A loop tryptophan, set directly after a glutamate, marked one side of the binding site on this NADH-quinone oxidoreductase from Bacteroidota. The site also took in a sheet face, a hydrophobic patch and an exposed C-terminal strand. All complexes here were modelled, and the outcomes are predictions drawn from them rather than measurements.

Target sequence: MDNEALKASLLPLNANLTFEEGGEWVNVFVPYNELKPLLKTLQGEPDLYFNYLFCLTCVDWKTHLTMVYHLTSLKWQHNLVVKAVLNRENPQIETVCDIWKTAEFLEREVYELFGVEFLHHPDLRRLILTDDFKGWPLRKDFEDPVNMIKL

Starting minibinder, 87 residues: MSEREEAIRIARELLRELEELFESRGGKPVEADLTVAIFGSRSFAIIVQYPEKVLASDLLLPIAQAVKKRLERETGYLIFVRISPLN

Folding the sequences together gives this model.
Amino acid sequence: MDNEALKASLLPLNANLTFEEGGEWVNVFVPYNELKPLLKTLQGEPDLYFNYLFCLTCVDWKTHLTMVYHLTSLKWQHNLVVKAVLNRENPQIETVCDIWKTAEFLEREVYELFGVEFLHHPDLRRLILTDDFKGWPLRKDFEDPVNMIKL
Amino acid sequence: MSEREEAIRIARELLRELEELFESRGGKPVEADLTVAIFGSRSFAIIVQYPEKVLASDLLLPIAQAVKKRLERETGYLIFVRISPLN
């Protein structure tokens, strides 16, 4: 499916989608509380069939956080970038590890580094840092001159 | 070589590979800020900061992920990579 056809297929799935221009792939924003139903449909619909999550990350803009999900269909060879804005002060979003198992570890990474809480995650805990570590080291306002080395 | 020195070497290698891949796809070299965050044993984060217009590239994050996975296999470190905007 090309980008124009993909956009047309997405519009009936959620009334609150906003498409971002300028990328090679379709980029779409969805409200964070509507993300999981959209992602389930993207994976389950035969003509969409986004069966592979190949990148899950978070961007800190200081005013807000943006969750970024890179999806592909291995069958249809089409790509999609789904984004959701989170409040920096209490960032919560549903886990998607029940849709793509690979998300389980990636979500723990985002939790540990940015402090995003993934609701209903089966084992949401830090990977590298100890449980008593203070703060979220990849947020833009984090400072640690001993452990962070600017090159 | 210390773990700190190895993390710095690995981070510089990752940045070089991102720049090479970016250039091979017709992109112009763009100066990036590079930070290494070492908060665990045999694990660290590499933070690459680019201007917002460079972050609009859909390929940047997937390429960075692929390079870090290769470097993890080669070095045995657990490596996290973050691409974020410059301030």

The binder's first strand paired with target N147 to L151, while its loop at D58 lay against that glutamate and tryptophan, target E24 and W25. Each mutant was made from, and compared with, the working design, meaning the best one so far.

## Mutant 1: positions 82 and 85

R82->M + P85->M was predicted to be harmful and was dropped. Both third-strand methionines kept the old contacts, M82 with target F114 and L138, and M85 with target W61 and K140. Elsewhere, binder F39 left target F142 and binder D58 fitted less closely against target E24. Losing the arginine's charged tip may have mattered, but neither edit was tested alone.

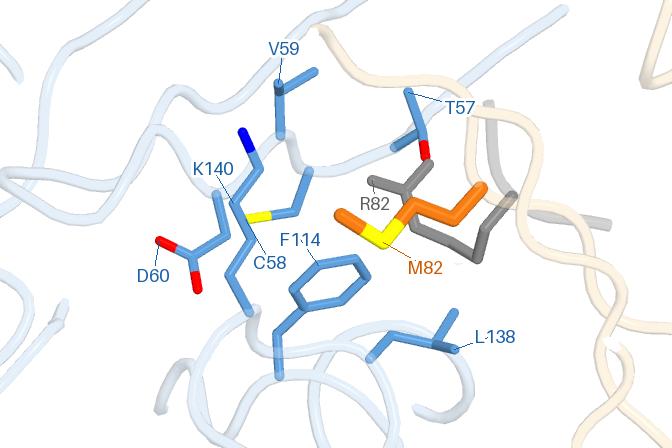
R82->M near target F114, L138 and K140, with the old side chain gray, the new one orange and target residues blue. Here and below, any dashes link polar atoms that lie close in one sampled model; only those that persist from model to model count as bonds in the text.

## Mutant 2: positions 80 and 85

F80->M + P85->I was predicted to be neutral and was not kept. The flexible M80 covered target E109, L113 and I128 as the ring had, and also reached L127. Binder I85 added a backbone hydrogen bond to target D60. Binder E72 came close to target E109, a like-charge pairing that may have offset these gains.

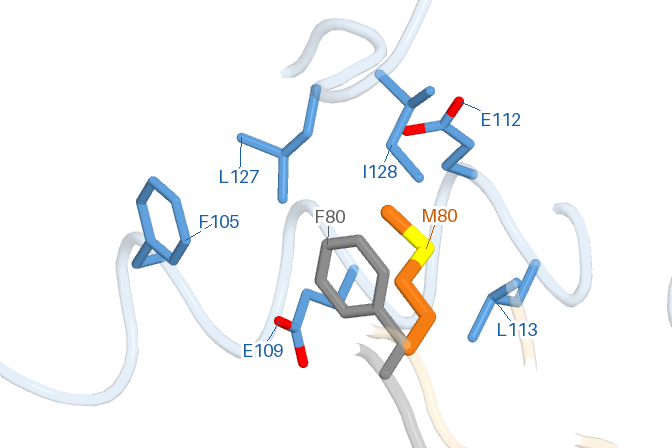
F80->M with target E109, L113, L127 and I128.

## Mutant 3: positions 12 and 38

R12->S + I38->M left predicted affinity about level, so the starting design stayed. The short serine in the first helix gave up most of the arginine's contact with target L151. Binder M38 kept the main-chain hydrogen bond to target N147, which needs no particular side chain.

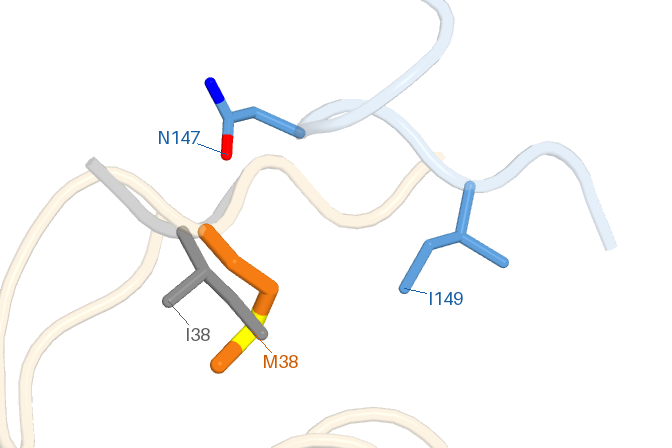
I38->M beside target N147 and I149.

## Mutant 4: positions 58 and 61

D58->S + L61->F increased predicted affinity and became the working design. Binder S58 kept the aspartate's hydrogen bonds to target E24, W25 and N27, and its backbone added bonds to E24 and H70. Neighbouring binder S57 also bonded to target E24. In the third helix, F61 extended the leucine's coverage of target T57 and H70 to V59. Removing a negative charge beside a glutamate plausibly let the loop settle, although the larger ring may also have contributed.

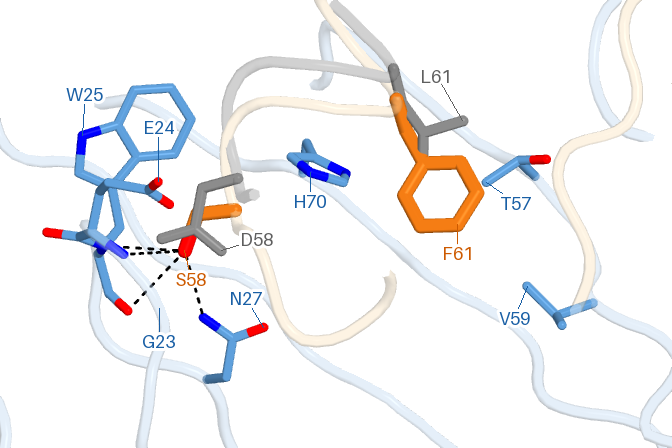
D58->S + L61->F with target E24, W25, N27, T57, V59 and H70.

## Mutant 5: positions 49 and 56

Q49->D + A56->K was predicted to be beneficial, and both edits were carried forward. The old side chains had only grazed the target. Now D49, in the second strand, formed a salt bridge with target K140, and K56, in the second helix, formed one with target E20. Matching these charges probably helped, though the share of each is unknown.

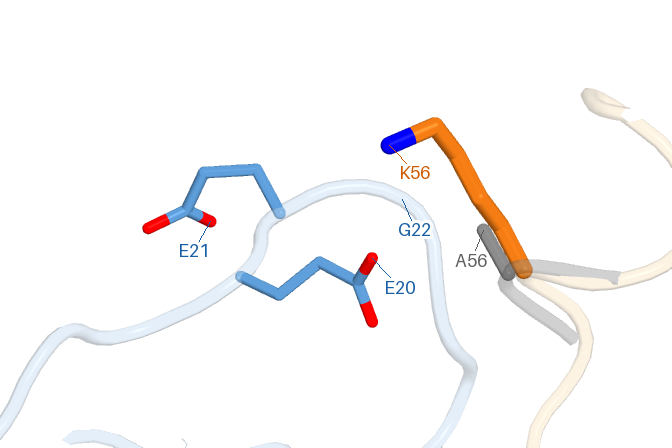
A56->K near target E20, E21 and G22.

## Mutant 6: positions 59 and 65

L59->V + Q65->Y was predicted to be harmless but brought no gain and was set aside. Valine rested on target E24 and W25 as leucine had. Further along the third helix, tyrosine lost the glutamine's hydrogen bond to the backbone of target F54, suggesting that this bond mattered little.

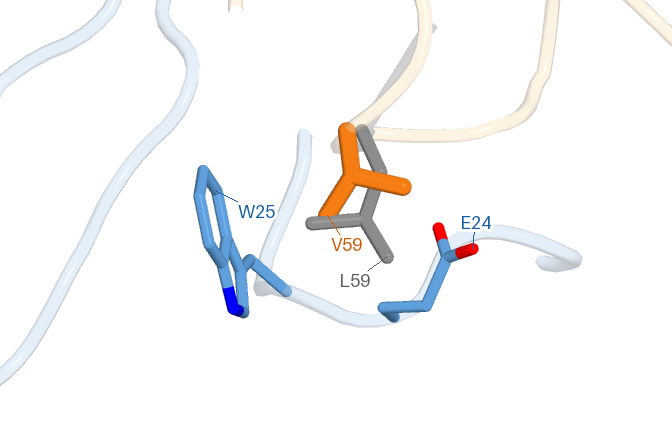
L59->V beside target E24 and W25.

## Mutant 7: positions 56 and 58

With K56->W + S58->P, predicted affinity decreased sharply, and the pair was discarded. Tryptophan could not replace the salt bridge to target E20. Proline, which has neither a hydroxyl nor a backbone NH, lost the serine's hydrogen bonds to target E24, W25 and N27, and binder S57 let go of E24 too. The dismantled loop network is a likely cause, though the lost charge pair may have added to it.

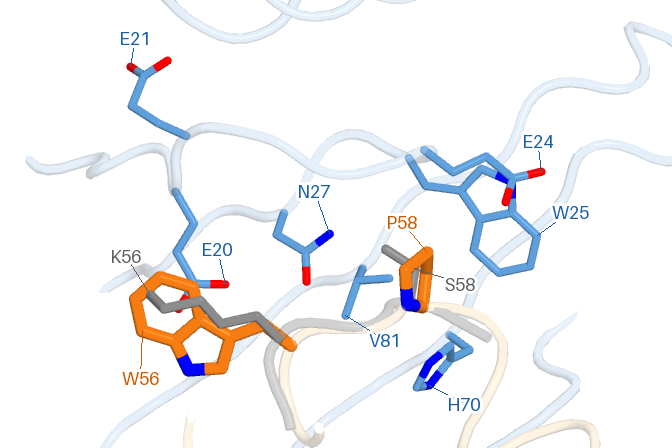
K56->W + S58->P with target E20, E24, W25, N27 and H70.

## Mutant 8: positions 59 and 61

L59->I + F61->L was about as likely to bind, by the model, and was not adopted. Binder I59 stayed on target E24 and W25, while L61 kept target H70 and traded T57 and V59 for V68. Since leucine could return without clear cost, the gain in mutant 4 probably owed more to the serine.

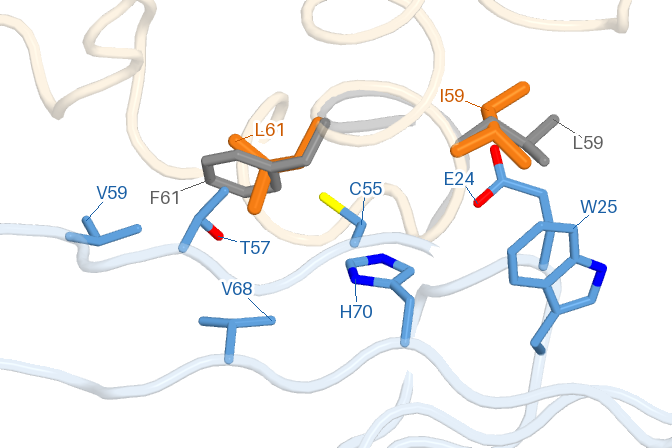
L59->I + F61->L with target E24, W25, T57, V59, V68 and H70.

## Mutant 9: positions 4 and 55

R4->Y + L55->M was equivalent by the score, leaving the working design unchanged. In the first helix, Y4 kept contact with target I149 and hydrogen-bonded to N147. In the second, M55 reached target V59 as well as W61. The contacts do not explain why these additions earned nothing.

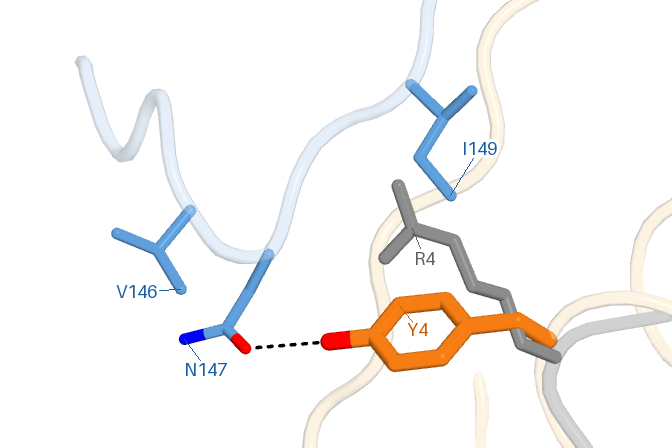
R4->Y near target V146, N147 and I149.

## Mutant 10: positions 57 and 82

S57->Q + R82->K was predicted to be deleterious and was rejected. The longer glutamine lost the serine's hydrogen bond to target E24, although binder S58 gained one there. K82 preserved the arginine's contacts with target F114 and L138, including the bond to the L138 backbone. The visible loss points to the loop, but the lysine cannot be cleared, since mutant 1 also replaced R82 and fell behind.

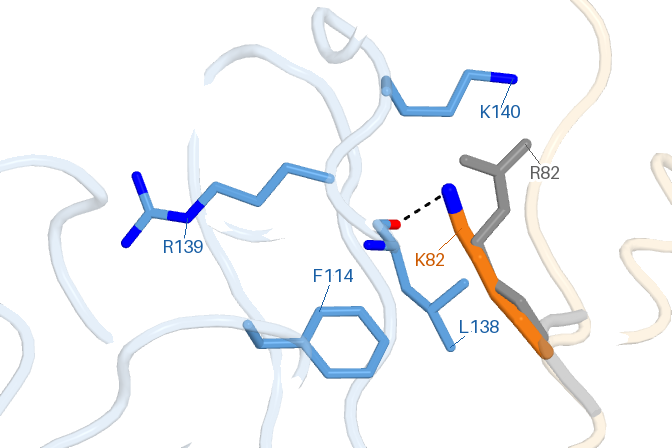
R82->K with target F114, L138, R139 and K140.

## Mutant 11: positions 52 and 87

E52->D + N87->S had a neutral predicted effect and was not retained. The shorter acid in the second helix still leaned on target W61. At the binder's C-terminus, serine bonded to target K62 through its backbone, just as asparagine had.

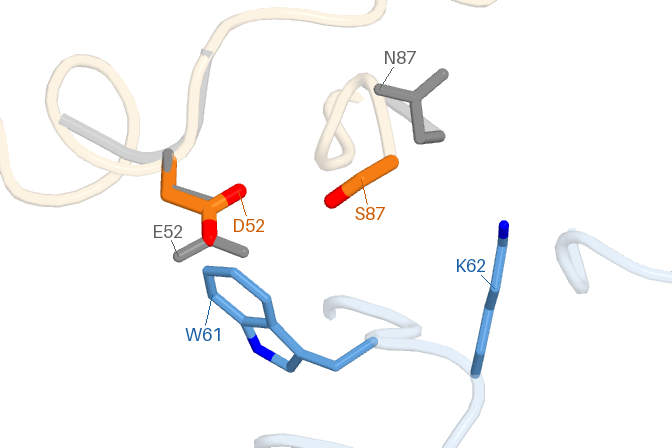
E52->D + N87->S beside target W61 and K62.

## Mutant 12: positions 37 and 87

A37->L + N87->D was more likely to bind, by the model, and became the working design. In the first strand, alanine had scarcely reached target N147 and M148, whereas leucine nestled against both and against P137 and F142. Binder D87 exchanged a backbone hydrogen bond for salt bridges with target K62 and K140. Filling a largely hydrophobic recess and pairing with the lysines could each have helped.

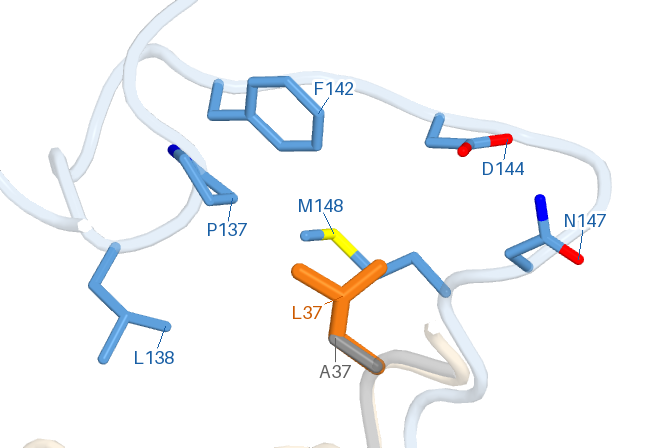
A37->L among target P137, F142, N147 and M148.

## Mutant 13: positions 39 and 59

F39->L + L59->V hardly moved predicted affinity and was not kept. The smaller first-strand leucine lost target L113 but held L129 and P137, apparently enough of that hydrophobic patch. Binder V59 again matched leucine's contacts with target E24 and W25.

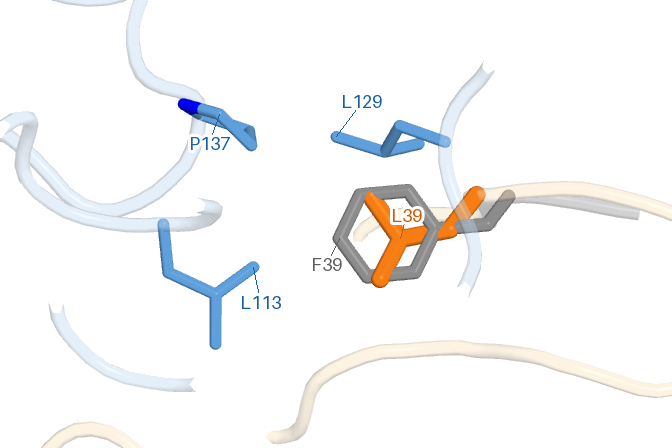
F39->L with target L113, L129 and P137.

## Mutant 14: positions 38 and 59

I38->M + L59->F was predicted to be harmless, with no advantage to carry forward. Binder M38 retained the backbone pairing with target N147 and the contact with I149. F59 lay against target E24 and W25 like its aliphatic counterparts, so an aromatic ring seemed to offer nothing extra.

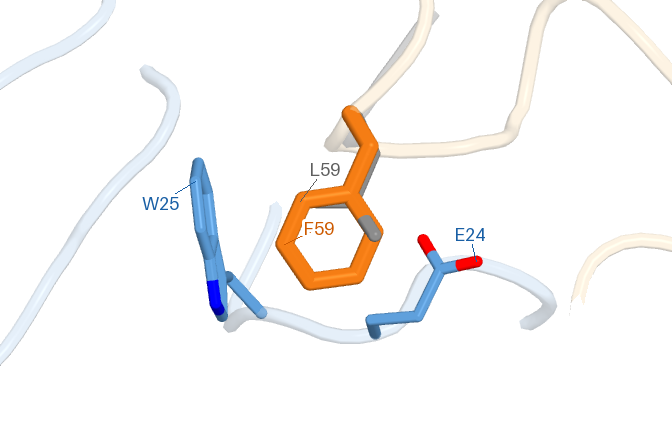
L59->F beside target E24 and W25.

## Mutant 15: positions 38 and 39

I38->L + F39->L was on a par by the score, and the working design stood. Binder L38 kept the strand pairing and pressed on target N147 as well as I149. L39 held only target P137, losing L113 and L129, which suggests that the ring's full reach was dispensable.

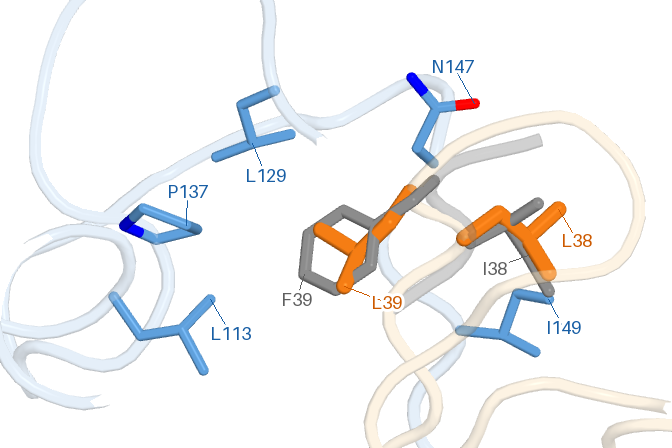
I38->L + F39->L with target L113, L129, P137, N147 and I149.

## Mutant 16: positions 24 and 38

S24->A + I38->L was predicted to be neutral and was passed over. Position 24, in the binder's first helix, made no lasting target contact with either side chain. Leucine reproduced the isoleucine's backbone bond to target N147 and its hydrophobic contact with I149.

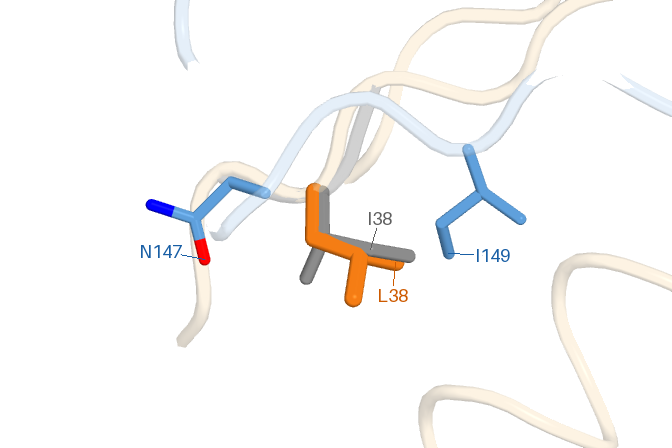
I38->L beside target N147 and I149.

## Mutant 17: positions 37 and 38

L37->A + I38->V was less likely to bind, by the model, and was dropped. Alanine withdrew from target P137 and F142 and only brushed N147 and M148. Valine kept the backbone bond but no longer reached target I149. Binder D87 was still present, so the result supports a role for L37, although shortening position 38 may have cost something too.

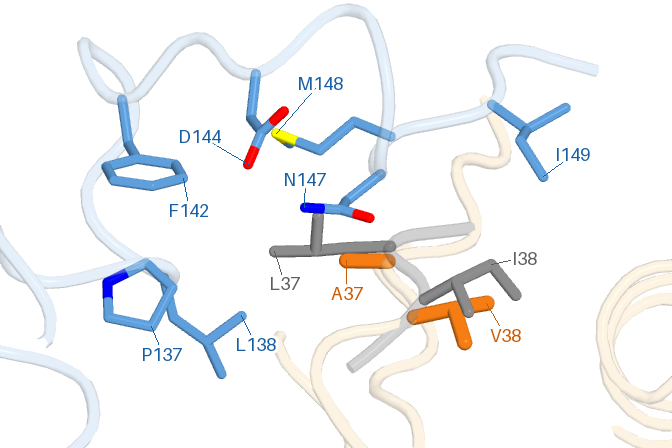
L37->A + I38->V with target P137, F142, N147, M148 and I149.

## Mutant 18: positions 12 and 39

R12->L + F39->L left predicted affinity essentially unchanged and was not adopted. Binder L12 lost the arginine's contact with target L151, which, as in mutant 3, appeared unimportant. L39 gave up target L113 while staying on L129 and P137.

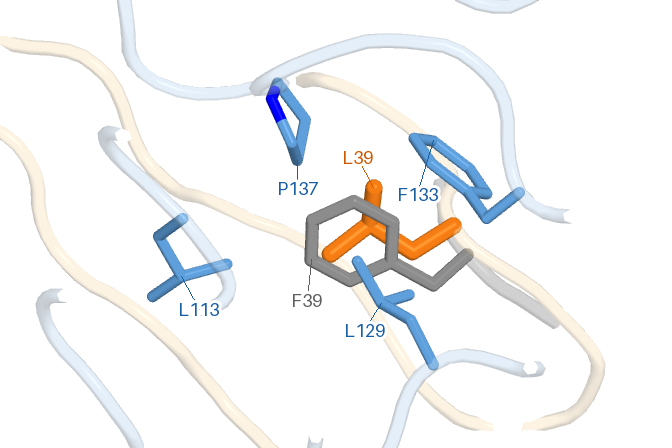
F39->L near target L113, L129, F133 and P137.

## The resulting design

The best design overall was mutant 12, carrying A37->L + Q49->D + A56->K + D58->S + L61->F + N87->D. It was far superior to the start by the score, and its interface was predicted with confidence.

Final sequence: MSEREEAIRIARELLRELEELFESRGGKPVEADLTVLIFGSRSFAIIVDYPEKVLKSSLLFPIAQAVKKRLERETGYLIFVRISPLD

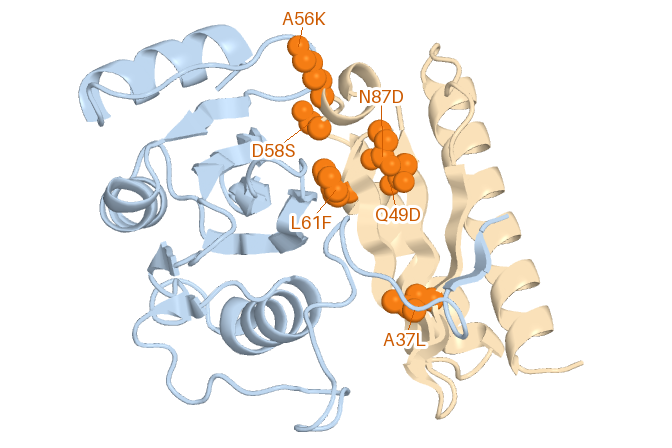
The whole final complex, with the target pale blue, the binder pale orange and side chains that differ from the start as orange spheres.

## What the target wants

Because edits came in pairs, preferences at single positions remain inferences. The predictions favored a binder strand paired through the backbone of positions 34, 36 and 38 with target L151, I149 and N147, with a leucine-sized hydrophobe at 37 to reach target P137 and F142. They also favored small hydrogen-bonding serines at binder 57 and 58 against the target's E24 loop, and acids at binder 49 and 87 facing target K140 and, for 87, K62. Lysine at binder 56 arrived with a gain, but its bridge to target E20 was not a steady feature of the final model.

Binder positions 38, 39, 59 and 61 accepted several hydrophobic side chains, and 12 and 24 seemed to matter little. The predictions favored keeping arginine at binder 82, over target F114 and L138, and avoiding proline or aspartate at 58, glutamine at 57, and the joint shortening of 37 and 38.